Engineer: The target is sporulation protein Cse60 from Paenibacillus: MQVNNYASDLAVKTFESAETSDIEQQINIWMLAYPHMFVTGIEISTSIHPQTHETQYIAVIVYQPSEQNEI

The starting minibinder is: SRERERLRERLRPIARLLAREALDSSDEPQEVEFEVDGREFVAKLDAMNINGVRYGIASIYDADAPGEIVASSVSRRPLN

In silico complex, binder last:
């Protein structure tokens, strides 16, 4: 694993939705709300929801909040 | 199981290729049917744009057992 920072300097945010347009909007709104954070990784995966049997989209975002620690 | 892992290893390159194709896909939703070792699979192709980067997503499931994603891949490309 190549990480430019120590694990204590990173945070994780997770989004999920059954619709790609919804998860896209959630993520982009979140990123607009915090314009100075540094996103180091975005992992997108899919699964089948165990109850609805629909495709579920999950995004895991890793970021550095160091310049915005006071938020 | 061992058979399931060997199947996933064969499906991963296909998922990679289809995720790259999803980057260039039309605005219409797409499903691609294909066969490996006499078994039918379906790949669901999706795309989204996040913070100036386009993501292409391919999710493969067994046509006869659609309750689980057996292989998937994500590809990405800057919009500019």

Analyst: All structures and binding effects here are model predictions, and experiments might show otherwise.

Engineer: What's the predicted effect of asparagine in place of the binder's Met48, with methionine in place of Ile50?

Analyst: Negative. In the parent, Met48 lies against the target's helix at Thr20, Ile23 and Glu24, while Ile50 covers Ile27 and Met31. The variant has no reliable pose. A short, polar asparagine probably covers this greasy surface poorly, though either mutation could be responsible.

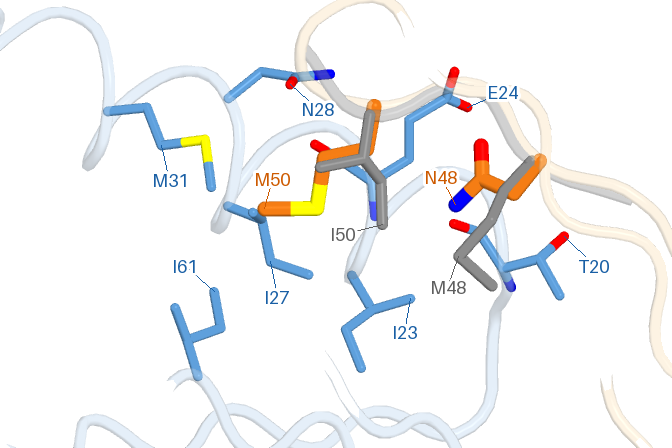
Asparagine and methionine in place of Met48 and Ile50, overlaid on the parent's pose near target Ile23, Ile27 and Met31, with old side chains gray, new ones orange and target residues blue. The close-ups each come from a single predicted structure, whose polar contacts are dashed; the description keeps to bonds found in a majority of the models.

Engineer: How should proline in place of Ala63, with methionine in place of Val74, rank against the parent?

Analyst: Above it in predicted binding, so both are kept. Val74 only grazes the target's Ile44, whereas the longer methionine settles against Glu43 and Ile44. Loop position 63 makes no lasting contact either way. Methionine's reach is the visible explanation, but proline may help by stiffening the loop.

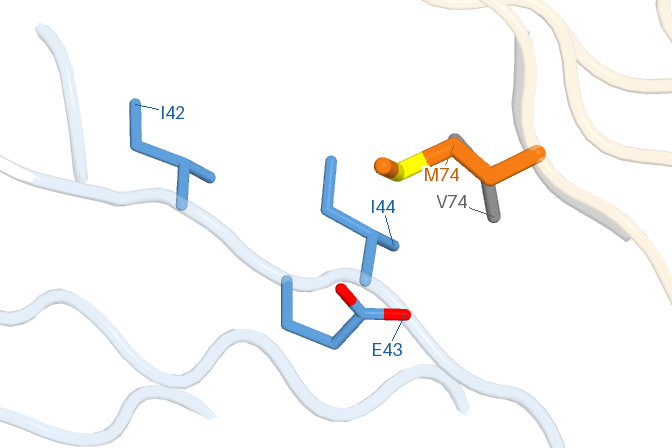
Methionine in place of Val74, beside target Ile42, Glu43 and Ile44.

Engineer: Do histidine in place of Lys44, phenylalanine in place of Met48 and alanine in place of Gly67 make the binder stickier?

Analyst: No, it is predicted to be less sticky. The parent's Met48 bridges the target's helix and strand residue Ile44. Its Lys44 brushes target Thr55 and Tyr57, and Gly67 brushes target Ile48. With no dependable pose for the variant, the cause is unclear.

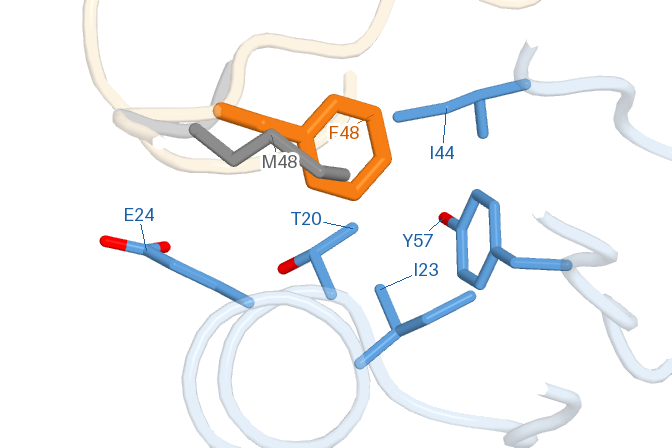
Phenylalanine in place of Met48, near target Thr20, Ile23, Glu24 and Ile44.

Engineer: Does just histidine in place of Lys44, with alanine in place of Gly67, reduce affinity?

Analyst: Yes, it reduces the predicted affinity, even with Met48 intact. Both original residues touch the target only lightly, and the variant finds no clear placement, so the contacts don't explain the loss.

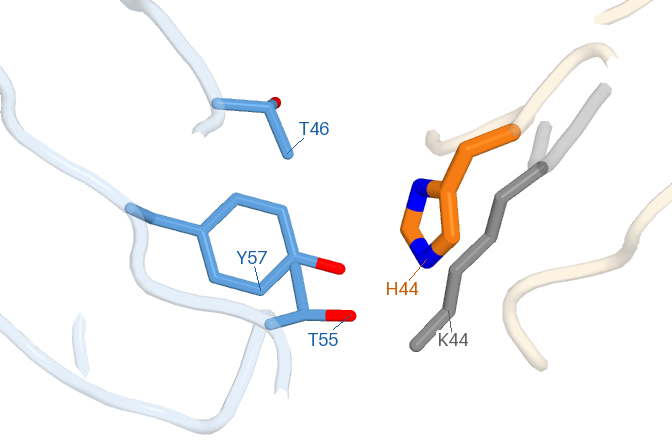
Histidine in place of Lys44, near target Thr46, Thr55 and Tyr57.

Engineer: Would phenylalanine in place of Met48, with valine in place of Ile57, be a step backward?

Analyst: Yes, predicted binding worsens sharply, and the pose becomes uncertain. The parent's Met48 and Ile57 both rest on the target's Ile44. These mutations keep the hydrophobic character but reshape the surface that meets it.

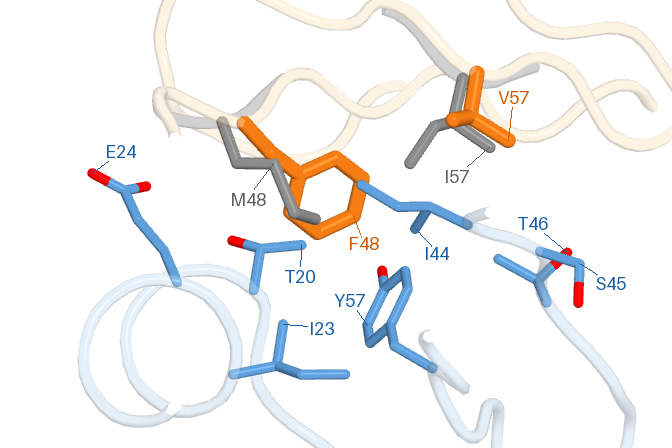
Phenylalanine and valine in place of Met48 and Ile57, near target Ile23, Ile44 and Thr46.

Engineer: Does phenylalanine in place of Met48, alone, tend to improve or spoil binding?

Analyst: It is predicted to spoil it badly, leaving no settled pose. Flexible methionine can bend between the target's helix and Ile44. A rigid ring may not fit there among this parent's neighboring side chains.

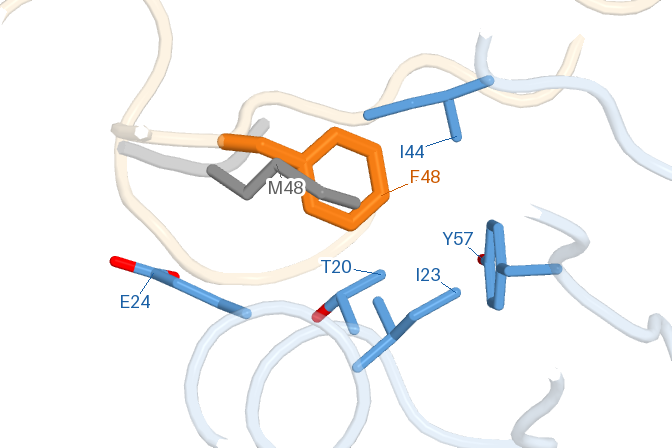
Phenylalanine in place of Met48, near target Thr20, Ile23, Ile44 and Tyr57.

Engineer: And what's the effect of valine in place of Ile57 alone?

Analyst: Negative in the prediction, again without a trustworthy pose. Valine is one carbon smaller, so in this parent it may leave a gap where Ile57 meets the target's Ile44.

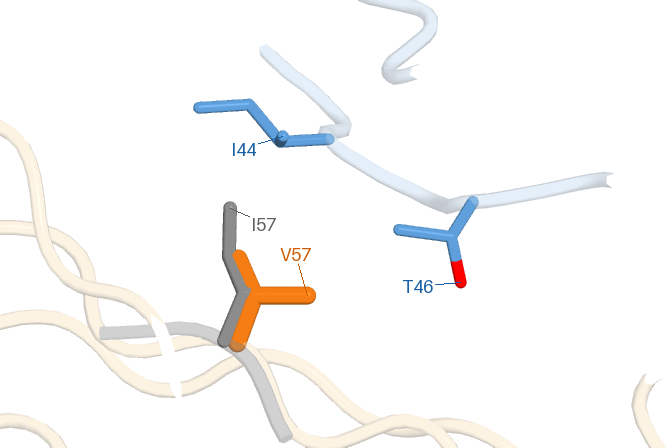
Valine in place of Ile57, beside target Ile44 and Thr46.

Engineer: Where does the variant rank with histidine in place of Met48, leucine in place of Ile50 and methionine in place of Ile69?

Analyst: Far below the parent in modelled binding, with its placement unresolved. Met48 and Ile50 cover the target's helix, and Ile69 lies along its strand at Thr46, Ser47 and Ile48. Burying a polar histidine could be costly, but all these contacts are altered together.

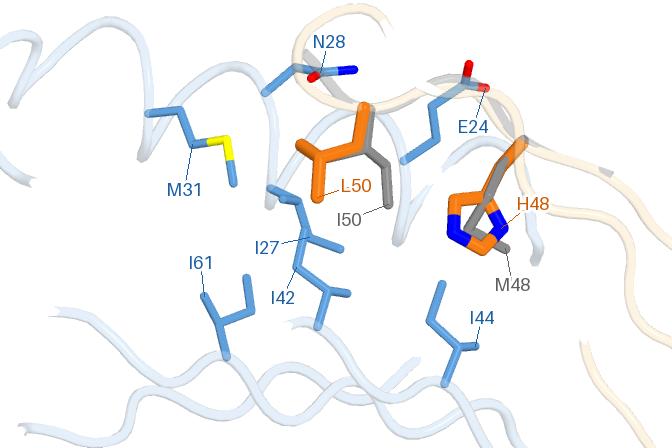
Histidine and leucine in place of Met48 and Ile50, overlaid on the parent's pose near target Glu24, Ile27, Met31 and Ile44.

Engineer: Does threonine in place of Ser59 make the binder stickier?

Analyst: Yes, stickier by prediction, and it joins the parent. Both residues hydrogen-bond to the target's Thr46, so the contacts show no clear reason. Threonine suits a strand well, and its extra methyl may steady the hydroxyl.

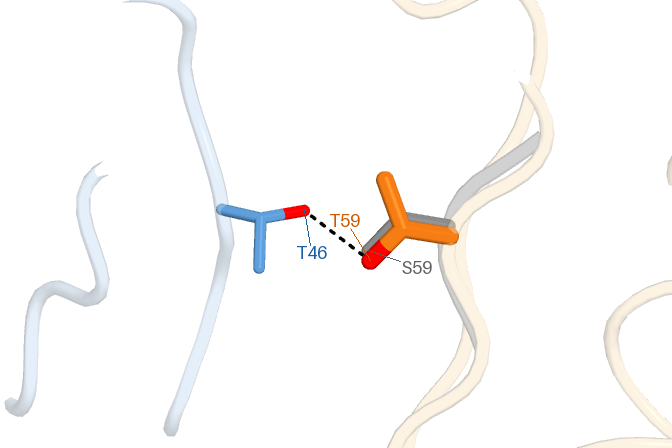
Threonine in place of Ser59, beside target Thr46.

Engineer: Do alanine in place of Asp46, phenylalanine in place of Met48 and valine in place of Ile57 reduce affinity?

Analyst: No, they raise the predicted affinity, and all are kept. Ala46 gives up aspartate's contact with target Thr20 and its hydrogen bond to Tyr57, but still touches that ring. Phe48 keeps methionine's contacts with target Thr20, Ile23 and Ile44, trading Glu24 for Tyr57. Val57 stays on target Ile44.

Elsewhere, the binder's Lys44 gains a hydrogen bond to target Thr55 as its Tyr61 loses one. Thr59 now nestles against target Thr46, while Ile69 eases away from Thr46 and Ser47.

The same phenylalanine and valine fare much worse in the earlier step with Asp46 and Ser59. Alanine plausibly makes room for the ring, though Thr59 may also matter.

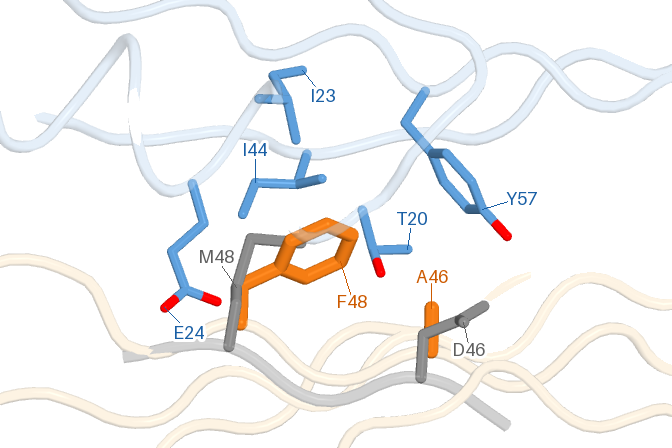
Phenylalanine and alanine in place of Met48 and Asp46, near target Thr20, Ile23, Ile44 and Tyr57.

Engineer: Would tyrosine in place of Asp27, valine in place of Pro66 and alanine in place of Met74 be a step backward?

Analyst: Yes, a large one in predicted binding, with no firm pose. The parent's Asp27 skims target Thr20, Pro66 rests on Pro50 and His53, and Met74 on Glu43 and Ile44. Alanine probably cannot match methionine's reach, although the loop mutations may contribute.

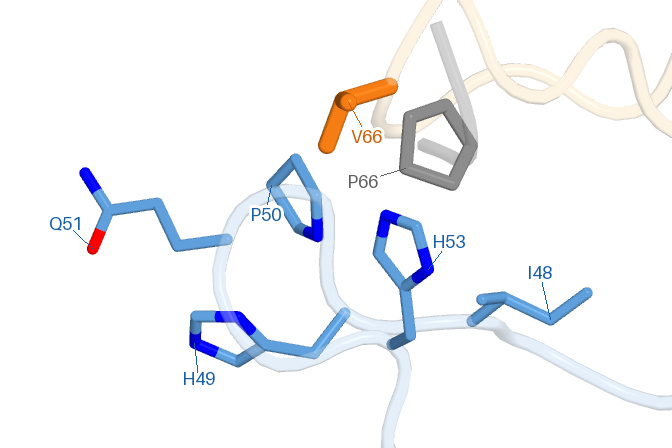
Valine in place of Pro66, overlaid on the parent's pose near target Ile48, Pro50 and His53.

Engineer: Do arginines in place of Glu31 and Glu40, with histidine in place of Lys44, improve or spoil binding?

Analyst: They are predicted to improve it, and they carry forward. Lysine hydrogen-bonds to target Thr55, whereas histidine lies against Thr46, Thr55 and Tyr57 and hydrogen-bonds to Tyr57. The binder's Phe48 picks up target Glu24, while Thr59 loses its hydrogen bond.

Positions 31 and 40 make no stable contact before or after, but arginines may complement this acidic target's charge. Histidine also appears in earlier losing variants, so any benefit seems to depend on its company.

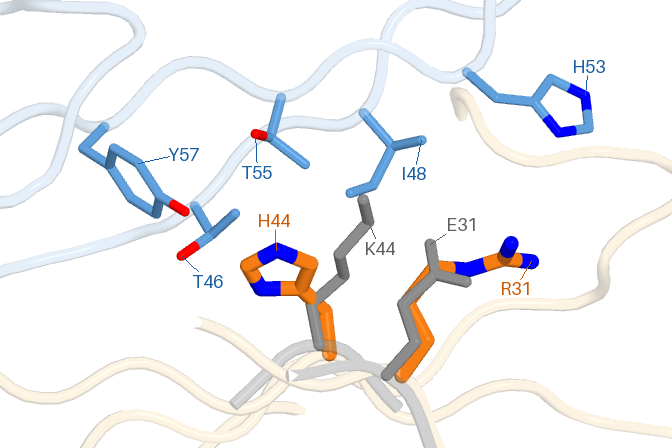
Histidine and arginine in place of Lys44 and Glu31, near target Thr46, His53, Thr55 and Tyr57.

Engineer: What's the effect of lysine in place of Ala46, asparagine in place of Phe48 and phenylalanine in place of Tyr55?

Analyst: Strongly negative, as modelled, and no convincing pose emerges. Lysine may crowd target Tyr57 where alanine fits, and asparagine gives up Phe48's broad nonpolar face. The binder's Tyr55, on target Ile42 and Ile44, loses its hydroxyl. Their shares cannot be separated.

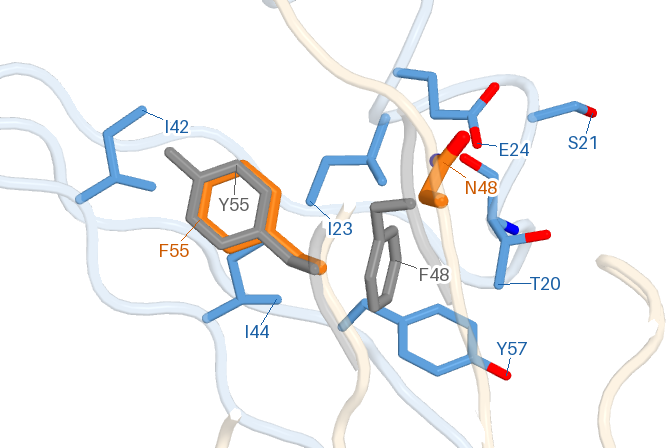
Asparagine and phenylalanine in place of Phe48 and Tyr55, overlaid on the parent's pose near target Ile23, Ile42, Ile44 and Tyr57.

Engineer: How does tryptophan in place of Phe48, with phenylalanine in place of Ile50, rank?

Analyst: Far below the parent in predicted binding. Phe48 already fits between target Ile23, Ile44 and Tyr57, and Ile50 against Ile27 and Met31. Enlarging both may overfill the space, though the uncertain pose leaves that a guess.

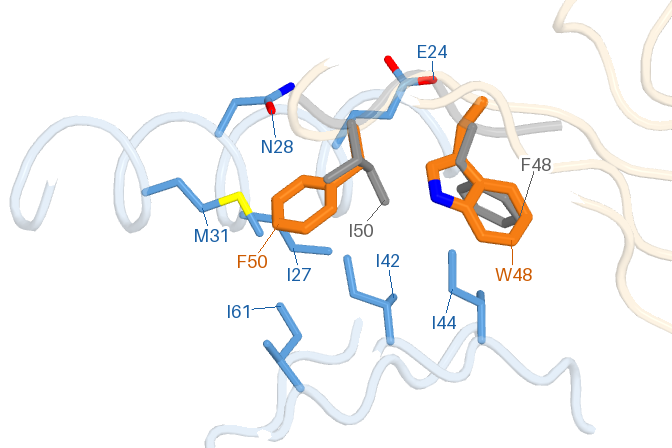
Tryptophan and phenylalanine in place of Phe48 and Ile50, overlaid on the parent's pose near target Ile27, Met31 and Ile44.

Engineer: Do glutamate in place of Pro66 and serine in place of Gly67 make the binder stickier?

Analyst: Yes, it is expected to be stickier, and both stay. Proline rests on target Ile48, Pro50 and His53, while glutamate only grazes Pro50. But where glycine merely brushes Ile48 and Pro50, serine sits against Ile48 and hydrogen-bonds to His53. That polar contact may outweigh the lost packing, perhaps helped by a freer loop.

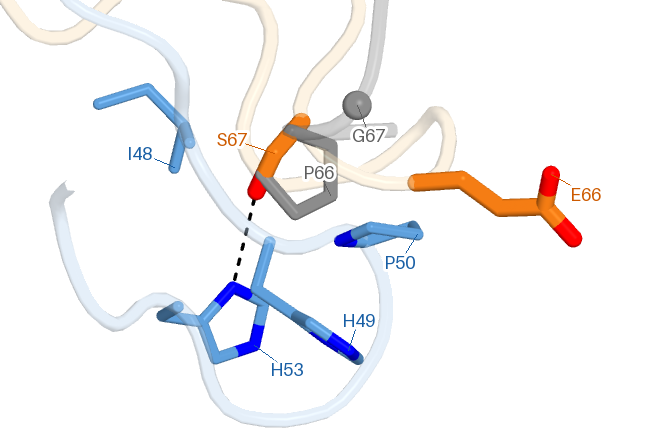
Serine and glutamate in place of Gly67 and Pro66, with the parent overlaid on the variant's pose near target Ile48, Pro50 and His53.

Engineer: Does glutamine in place of Phe48, with lysine in place of Arg76, reduce affinity?

Analyst: Yes, the computed affinity falls steeply, and the pose is unreliable. Arg76 has no persistent target contact, so the likelier cause is a polar amide replacing the ring against target Ile23, Ile44 and Tyr57.

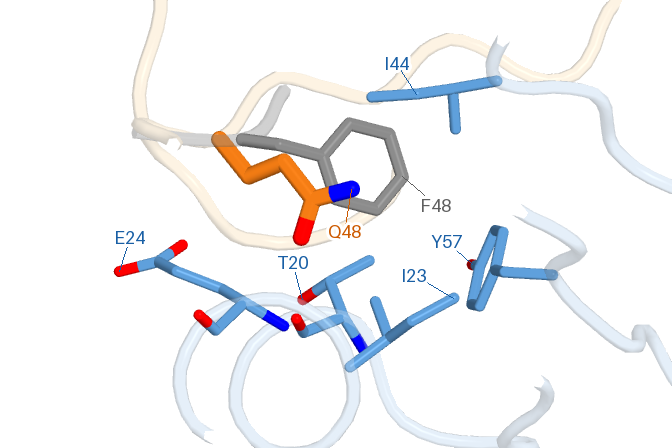
Glutamine in place of Phe48, overlaid on the parent's pose near target Ile23, Ile44 and Tyr57.

Engineer: Would glutamate in place of Arg31, aspartate in place of Phe48 and proline in place of Ile69 be a step backward?

Analyst: Yes, predicted binding worsens greatly, with no credible pose. In this parent, Arg31 hydrogen-bonds to the backbone of target His53, which glutamate is unlikely to reproduce. Aspartate brings charge to a greasy patch near target Glu24. Ile69 only skims target Thr46 and Ser47, but proline could disrupt the binder's strand. Any of these might suffice.

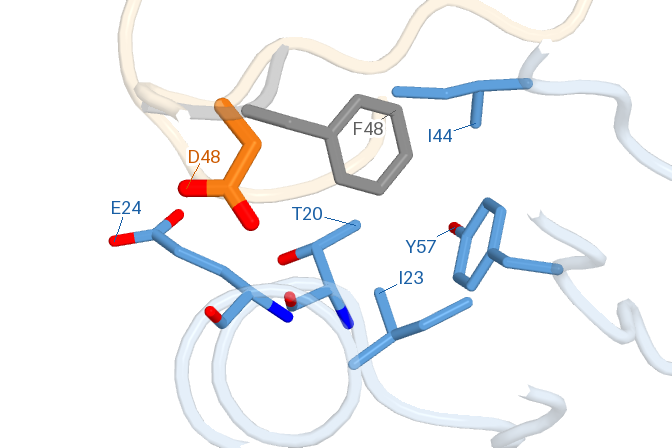
Aspartate in place of Phe48, overlaid on the parent's pose near target Ile23, Glu24, Ile44 and Tyr57.

Engineer: Do asparagine in place of His44, tyrosine in place of Phe48 and phenylalanine in place of Met74 improve or spoil binding?

Analyst: They spoil it severely in the prediction, and the placement is uncertain. Asparagine lacks histidine's ring for target Thr46, Thr55 and Tyr57. Tyrosine may bury a hydroxyl without a partner, and phenylalanine may fit target Glu43 and Ile44 less well than flexible methionine. No single cause is isolated.

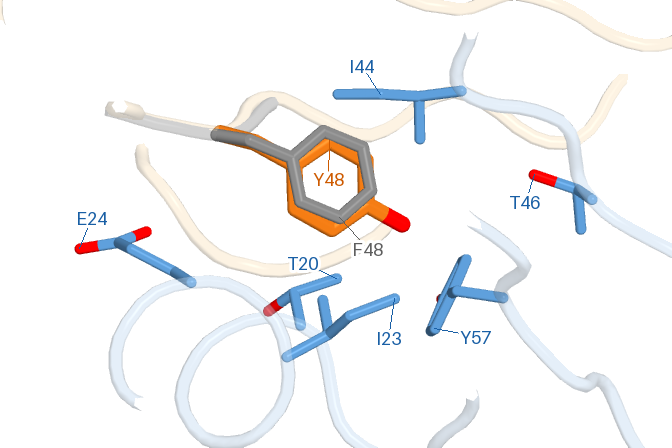
Tyrosine in place of Phe48, overlaid on the parent's pose near target Ile23, Ile44, Thr46 and Tyr57.

Engineer: Which design is best overall?

Analyst: The parent that gains Glu66 and Ser67, which has a confidently modelled interface and is predicted to bind far better than the start: SRERERLRERLRPIARLLAREALDSSDEPQRVEFEVDGRRFVAHLAAFNINGVRYGVATIYDPDAESEIVASSMSRRPLN

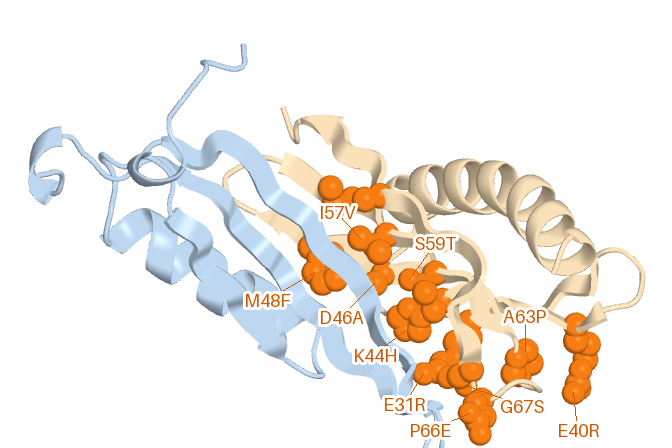
The whole final complex, with the target pale blue, the binder pale orange and side chains that differ from the start as orange spheres.

Engineer: What does this target want from a binder?

Analyst: The predictions favor fitted hydrophobic cover across its helix and neighboring strands. The binder's Phe48 spans target Thr20, Ile23, Ile44 and Tyr57, but is favored only in designs with small Ala46 and with Thr59. Binder Ile50 covers target Ile27 and Met31, while Tyr55, Val57 and the long Met74 gather around target Ile44, and Tyr61 meets target Ile48.

Polar contacts border that core. The backbone at binder Asn49 and Asn51 hydrogen-bonds to the target's helix around Asn28. Binder His44 offers target Tyr57 a ring and a hydrogen bond, and Ser67 and Arg31 hydrogen-bond to target His53.

The predictions disfavor variants with polar, charged or larger residues at binder position 48, and those replacing Ile50 or Met74, although all of these carry other mutations too. Above all, they favor choosing neighboring side chains together, since mutations that lose alone can belong to a better combination.